User: A glycine, with no side chain to shield its backbone, sits in a loop at this site on pyruvate synthase subunit PorC from Eubacteriales. The binder is a nanobody.

The target sequence is: MEKQFVFAGFGGQGILTTGLIIAHIGAMQDKEVTWIPSYGAEMRGGTANCTVKISDDLIGSPFVKKIDILIAMNQPSIDKFLPQMSDDGLILVNSSIIKKVPQKGNIKVVEIPAAEVCEKISYARGTNICIIGALAACTDLFDKECYEEGIRHYFAKKPQFHENNLAAFWAGYEYVAKG

The starting nanobody is: EVQLVESGGGLVQPGGSLRLSCAASGFTFSKHAMYWVRQAPGKGLEWVATISKKGTKTYYVDSVKGRFTISRDNAKKSLYLQMNSLRAEDTAVYYCARFLHIKPDEPVELPGYMYRGQGTLVTVSS

Computed backbone of the complex, before any changes:
């Protein structure tokens, strides 16, 4: 099994870190993992992205051919990456920011209003972790406990945020699991 | 400090052969899969080949299968690319590369997602 992710949005939205956390979780589950931040001509214009591959086997190309899962934080990222998506791909969008996703093929769209969800738990800074929770709920990549363990491990040197980070993860997870 | 130094490029006629070398230092070479990537004039980076840390598994982009062979010598900390039956479309700067390896018992380092050298130019022309 090999899964190819793109995390995309504006610079400063924590998209590179979000991708690193997912890559970290994959590595903790003994998978082969690559992580590559913004690459190629489209880096200009305020769009930032990273690509993550997670595989049971040695990863041949570290570059994404077809996107399995697109995590989008702004409209330009959808416009740019939608043509590169697998026919059965998944788009996870932050619907606090993105209002419309064009229909294309069999691509599944999952929305998470990450800002509103995190505001309800008084942790507005947790939107990226909330989005990871949404991802966990709408995919069959890892057990939800694997995400908890990975988040704890990734932030091991910042334990003061542990409770809030897990709350954000579960809020995002529950939002998607109930919808 | 991770360092990768490519060599062996040059001008060659279509159908010819070249052997690229890459000298590695500053990391435990034998614990990392290694890659060749290339960049044609005015184009982005293209993946060419991958070799596992022990050298037992190899992968190639379709356009070079049967013509290129990736190999490594862990004792010499060296990576190689034998290029046969070269075509004009193979003209590019070739880089050896190592990508970030994430281990659960190590801190996540920023940045340095891909380590590569300055590259070696291969020109395939009549």

How do they meet?

Expert: Every structure and binding outcome here comes from computation, not experiment. Numbering is sequential along each chain, with no antibody scheme.

That glycine is target Gly60, whose backbone hydrogen-bonds to binder Trp47 and Thr50. Binder Tyr35 bonds to the neighbouring Ile59 backbone, and binder Tyr59 rests against the same loop. The nanobody's CDR3 loop reaches across a target strand around Ile36 to the helix bearing Leu20.

User: Is predicted binding lower or higher after Phe99→Lys?

Expert: Lower. In the parent, meaning the best design so far, this CDR3 ring lies against target Ile36 and Pro62. The lysine design has no reliable pose, but a charge probably suits that nonpolar patch poorly.

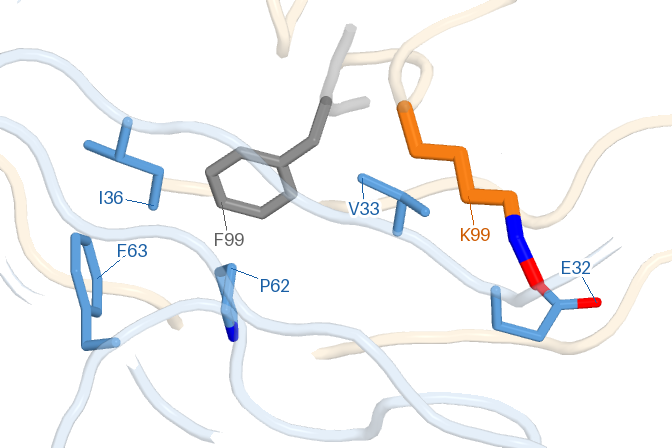
Phe99→Lys near target Ile36, Pro62 and Phe63, with the old side chain gray, the new one orange and target residues blue. Here and below, any dashes link polar atoms that lie close in one sampled model; the text follows the consensus of the predictions, so the two can differ.

User: True or false: Tyr35→Thr + Leu100→Trp would outperform the parent.

Expert: False, it is predicted to underperform. Tyr35 in CDR1 supplies its backbone bond and touches target Pro62, while Leu100 in CDR3 only grazes the target. Threonine may be too short to replace tyrosine, but the new contacts are uncertain and neither mutation can be blamed alone.

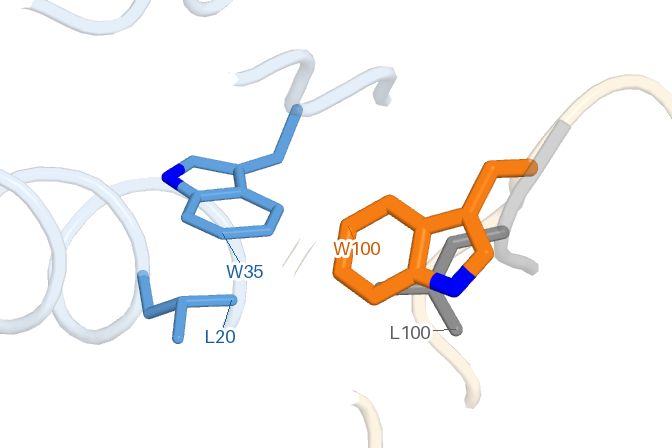
Leu100→Trp with target Leu20 and Trp35.

User: In what direction, if any, would Tyr35→His move binding?

Expert: Downward, by prediction, with no dependable pose. Histidine can form hydrogen bonds but, like threonine, is shorter than tyrosine. That suggests the position needs enough length to reach the target's Ile59 backbone.

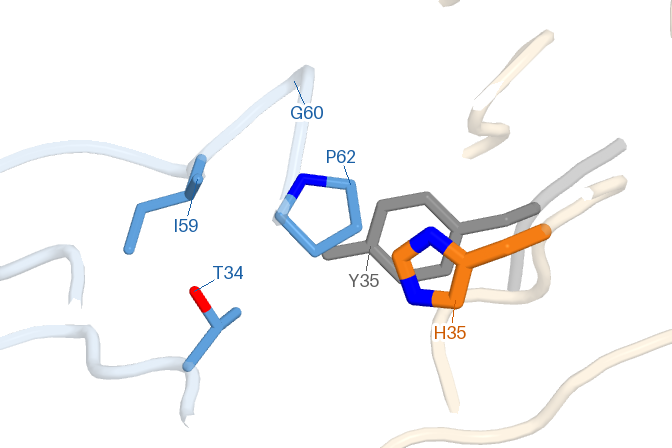
Tyr35→His with target Thr34, Ile59, Gly60 and Pro62.

User: Is Val108→Thr better, worse or a tie?

Expert: A predicted tie, so valine stays. This CDR3 residue trades contact with target Leu20 for contact with target Lys157. Threonine is similar in size but more polar, and the exchange seems to cost about what it gains.

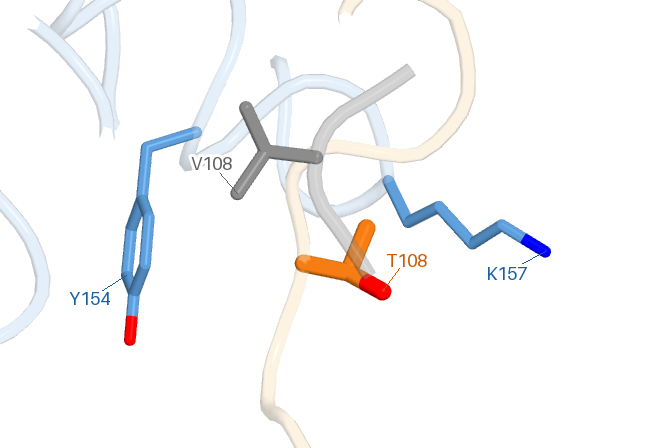
Val108→Thr with target Tyr154 and Lys157, the old binder laid onto the new pose.

User: Can Asp105→Asn out-bind the parent?

Expert: Yes, it is expected to, and it becomes the parent. This CDR3 position only brushes target His153 before and after, and binder Val108 loses its contact with target Leu20. Removing a negative charge may help, but the contacts do not explain the gain.

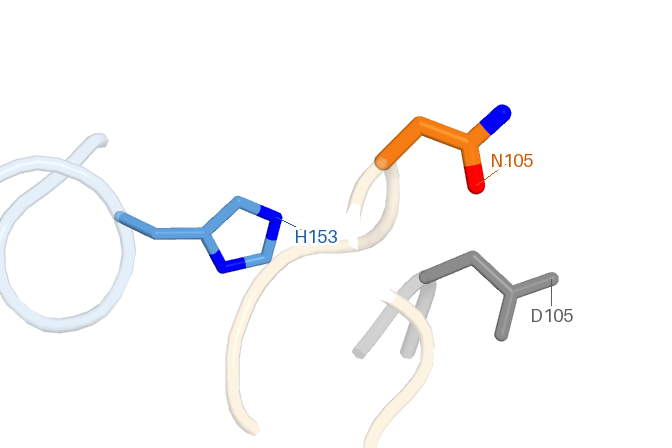
Asp105→Asn beside target His153.

User: Is binding lower or higher after Thr50→Met?

Expert: Much lower, as modelled. Thr50 in CDR2 sits against target Leu58 and Gly60 and bonds to the glycine's backbone. Methionine cannot be placed reliably; it lacks the hydroxyl and is probably too long for so close an approach.

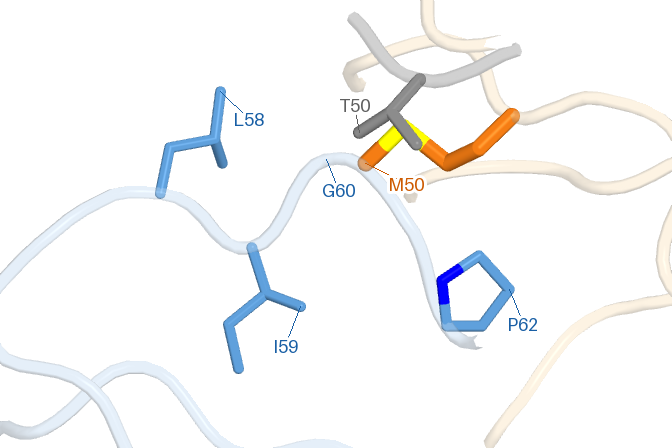
Thr50→Met with target Leu58, Ile59, Gly60 and Pro62.

User: True or false: Thr50→Phe would beat the parent.

Expert: False, it is predicted to fall far behind. No trustworthy pose emerges, though a rigid ring in threonine's place plausibly holds the target's Gly60 loop away from the nanobody.

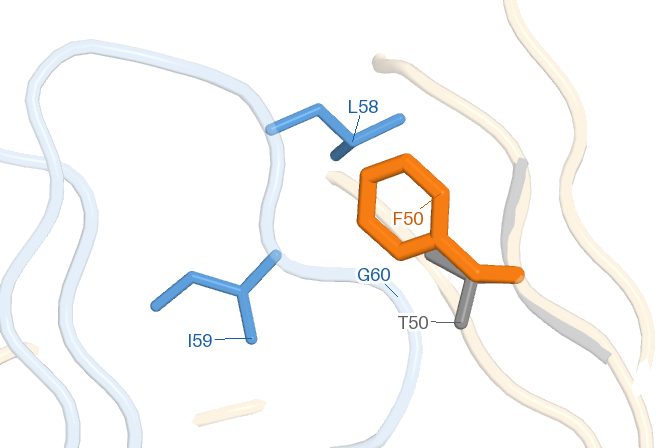
Thr50→Phe laid onto the parent's pose, with target Leu58, Ile59 and Gly60.

User: Which way, if any, would Leu100→Asn move binding?

Expert: Downward, in the computation. Leu100 only skims target Val33 in the parent, and the new arrangement is uncertain, so direct contacts explain little. Leucine might help support the shape of CDR3.

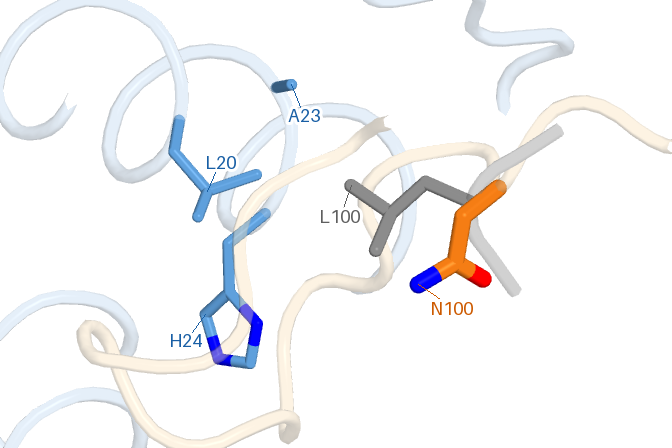
Leu100→Asn laid onto the parent's pose, with target Leu20, Ala23 and His24.

User: How would you tag Thr50→Ala + Leu110→Gly: better, worse or tie?

Expert: Worse, by prediction, and without a settled pose. Alanine removes the hydroxyl that bonds to target Gly60. Glycine removes a CDR3 side chain that meets target Leu20, and may also loosen the loop. Either mutation could be responsible.

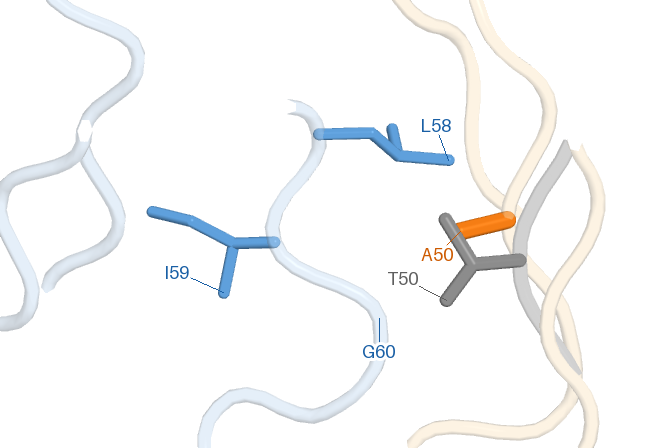
Thr50→Ala with target Leu58, Ile59 and Gly60.

User: Can Thr50→Leu out-bind the parent?

Expert: No, it is expected to fall far short. Its contacts are unresolved, but leucine joins methionine and phenylalanine in suggesting that extra bulk fits badly here, even with the nonpolar target Leu58 nearby.

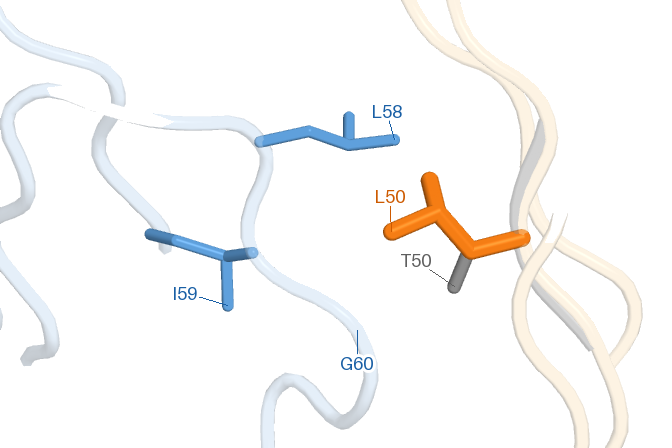
Thr50→Leu laid onto the parent's pose, with target Leu58, Ile59 and Gly60.

User: Does Leu100→Arg + Tyr113→Trp leave binding lower or higher?

Expert: Lower, as computed. Tyr113 in CDR3 lies against target Trp35 and Pro37, while Leu100 makes only glancing contact. A larger ring might crowd that strand, or arginine might bring charge into nonpolar surroundings. With paired mutations and no clear pose, the cause stays open.

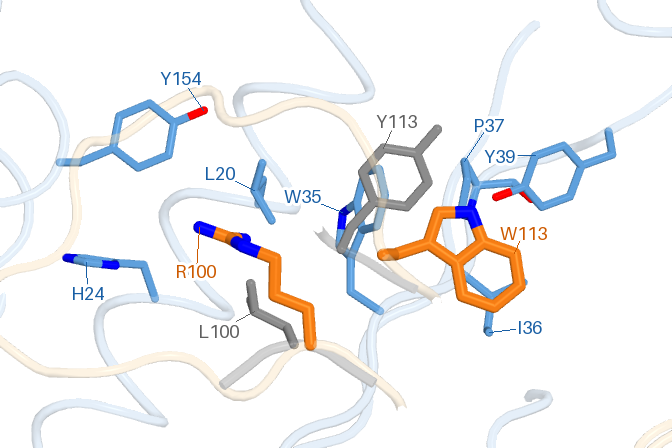
Leu100→Arg + Tyr113→Trp laid onto the parent's pose, with target residues including Leu20, Trp35 and Pro37.

User: True or false: Thr50→Trp + Ser52→Tyr would outperform the parent.

Expert: False, its predicted binding is far weaker. Two small CDR2 residues beside target Leu58 become large aromatics, and the complex is no longer well defined. Crowding at position 50 would fit the earlier designs, though Tyr52 may contribute.

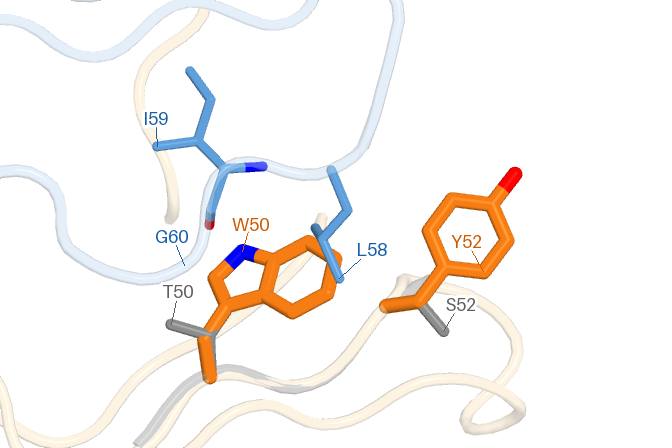
Thr50→Trp + Ser52→Tyr laid onto the parent's pose, with target Leu58, Ile59 and Gly60.

User: In what direction, if any, would Tyr59→Phe + Tyr113→Asn shift binding?

Expert: Downward, in the model. Phe59 in CDR2 keeps tyrosine's contacts with target Leu58 and Gly60. Asn113 swaps ring packing against target Trp35 and Pro37 for a hydrogen bond to the Trp35 backbone, and binder Leu110 leaves target Leu20. The lost packing may outweigh the new bond, although the mutations are not separated.

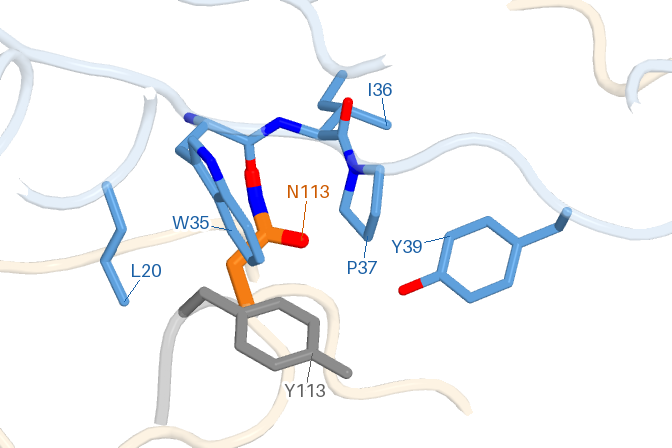
Tyr113→Asn with target residues including Trp35, Ile36 and Pro37.

User: Better, worse or tie for Ala33→Pro + Gly112→Pro?

Expert: Better, by prediction, so both prolines join Asn105 in the parent. Pro33 in CDR1 presses against target Leu58, which alanine hardly reaches. Position 112 in CDR3 has no lasting target contact either way.

Elsewhere, binder Ile102 gains a backbone-to-backbone hydrogen bond with target Val33 and packs against Val33 and Trp35, while binder Tyr113 loses its contact with that tryptophan. Proline restricts backbone motion and may favor a better-fitting loop shape, but the credit belongs to the pair.

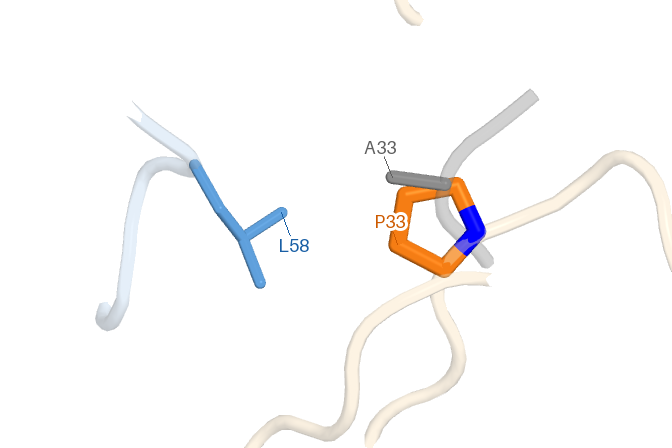
Ala33→Pro beside target Leu58.

User: Can Ile51→Met + Tyr113→Leu out-bind this parent?

Expert: No, it is predicted to fall far short. Ile51 in CDR2 scarcely meets target Leu58, whereas Tyr113 now covers target Ile36 and Pro37. The new contacts cannot be trusted. Leucine may replace the ring poorly, or methionine may disturb CDR2.

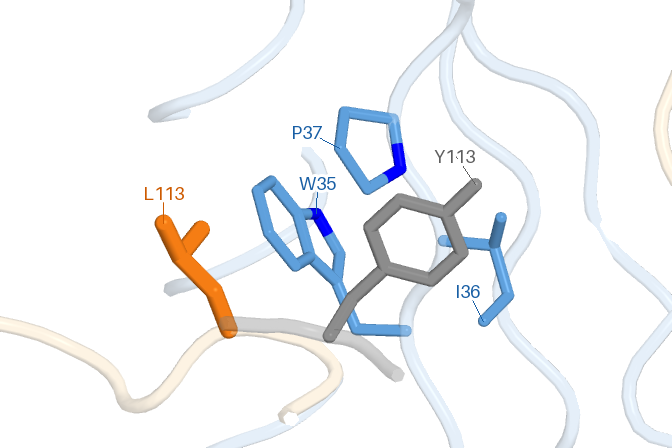
Tyr113→Leu with target Trp35, Ile36 and Pro37.

User: Is binding lower or higher after Thr50→Ala + Pro111→Val?

Expert: Higher, as modelled, and both mutations carry forward. Ala50 gives up the hydrogen bond but still nestles against target Leu58 and Gly60. Position 111 in CDR3 makes no consistent target contact before or after. Binder Ser52 and Lys57 gain contacts with target Leu58 and Asp57 respectively, while binder Leu110 loses target Leu20.

A smaller residue may let CDR2 settle closer. Still, Ala50 fares worse alongside Gly110 in an earlier parent, so the gain cannot be assigned to alanine alone.

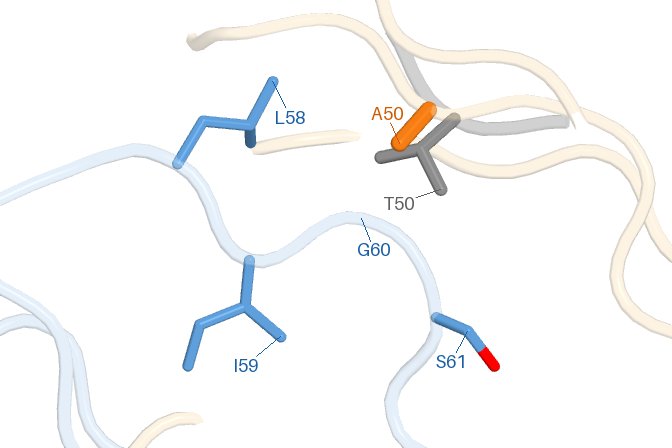
Thr50→Ala with target Leu58, Ile59, Gly60 and Ser61.

User: True or false: Leu100→Tyr + Lys103→Asp would outperform the parent.

Expert: False, it is expected to do far worse. Tyr100 gains packing against target Leu20 and Trp35. Lys103 in CDR3 lightly touches target Ala27 and Glu32, whereas aspartate makes no stable contact and might be repelled by that glutamate.

The wider interface shifts too. Binder Lys53 gains a salt bridge to target Glu32, and binder Ile102 and Val108 meet target His24. However, binder Lys57, Phe99 and His101 lose their packing against target Asp57, Phe63 and Thr34 respectively. New contacts need not make a better design, and neither mutation is isolated here.

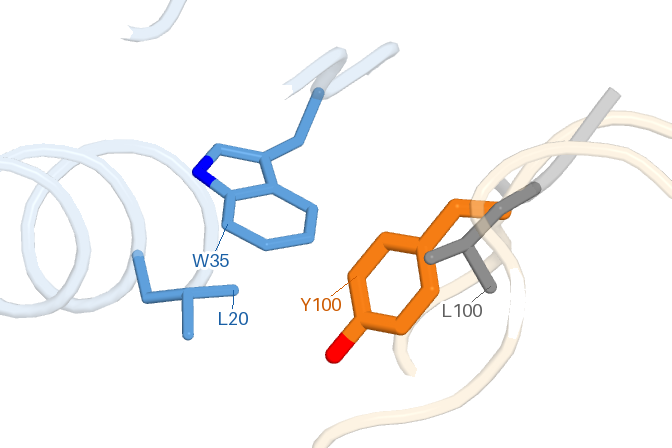
Leu100→Tyr with target Leu20 and Trp35.

User: Which way, if any, would Ser52→Ile move binding?

Expert: Sharply downward, by prediction. Ser52 already fits against target Leu58, and the isoleucine design finds no convincing pose. A larger, branched side chain probably crowds this spot, which would also fit the earlier design containing Tyr52.

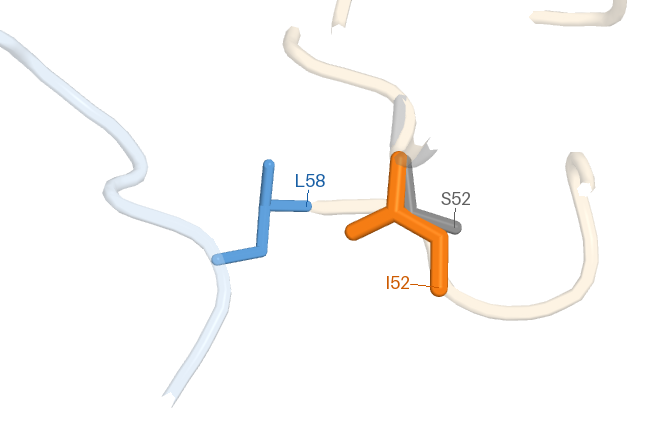
Ser52→Ile laid onto the parent's pose, beside target Leu58.

User: Which design is best overall?

Expert: The one carrying Ala33→Pro + Thr50→Ala + Asp105→Asn + Pro111→Val + Gly112→Pro. It is predicted to bind far better than the starting nanobody, with a confidently modelled interface.

Its sequence is: EVQLVESGGGLVQPGGSLRLSCAASGFTFSKHPMYWVRQAPGKGLEWVAAISKKGTKTYYVDSVKGRFTISRDNAKKSLYLQMNSLRAEDTAVYYCARFLHIKPNEPVELVPYMYRGQGTLVTVSS

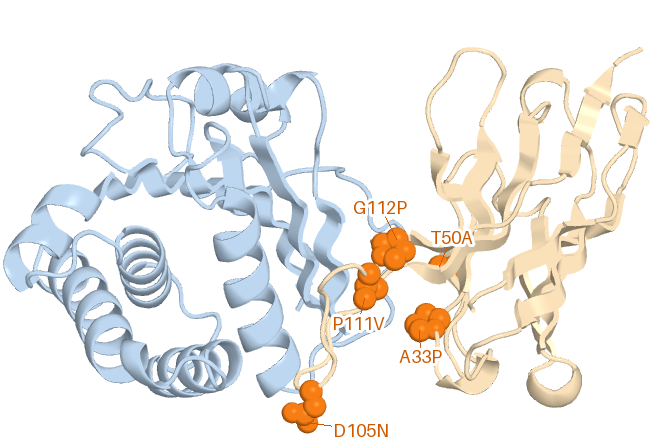
The whole final complex, with the target pale blue, the binder pale orange and side chains that differ from the start as orange spheres.

User: What does this target want from a binder?

Expert: The predictions favor a close fit to the target's Leu58 and Gly60, made by compact binder residues: Pro33, Ala50 and Ser52. Aromatics surround them, with Tyr35 and Trp47 bonding to the target loop's backbone, Tyr59 lying against it, and Phe99 covering target Ile36, Pro62 and Phe63. Binder Lys57 adds a salt bridge to target Asp57.

In CDR3, the favored design sets nonpolar Ile102 between the target's helix and strand, neutral Asn105 within hydrogen-bonding reach of target His153, and the Tyr113 ring against target Ile36 and Pro37. Val111 and Pro112 may help through loop shape, though the evidence for them, as for Pro33, Ala50 and Tyr113, comes from paired mutations.

The predictions argue for keeping Leu100 and against shortening Tyr35, putting lysine at position 99 and, most strongly, adding bulk at positions 50 or 52.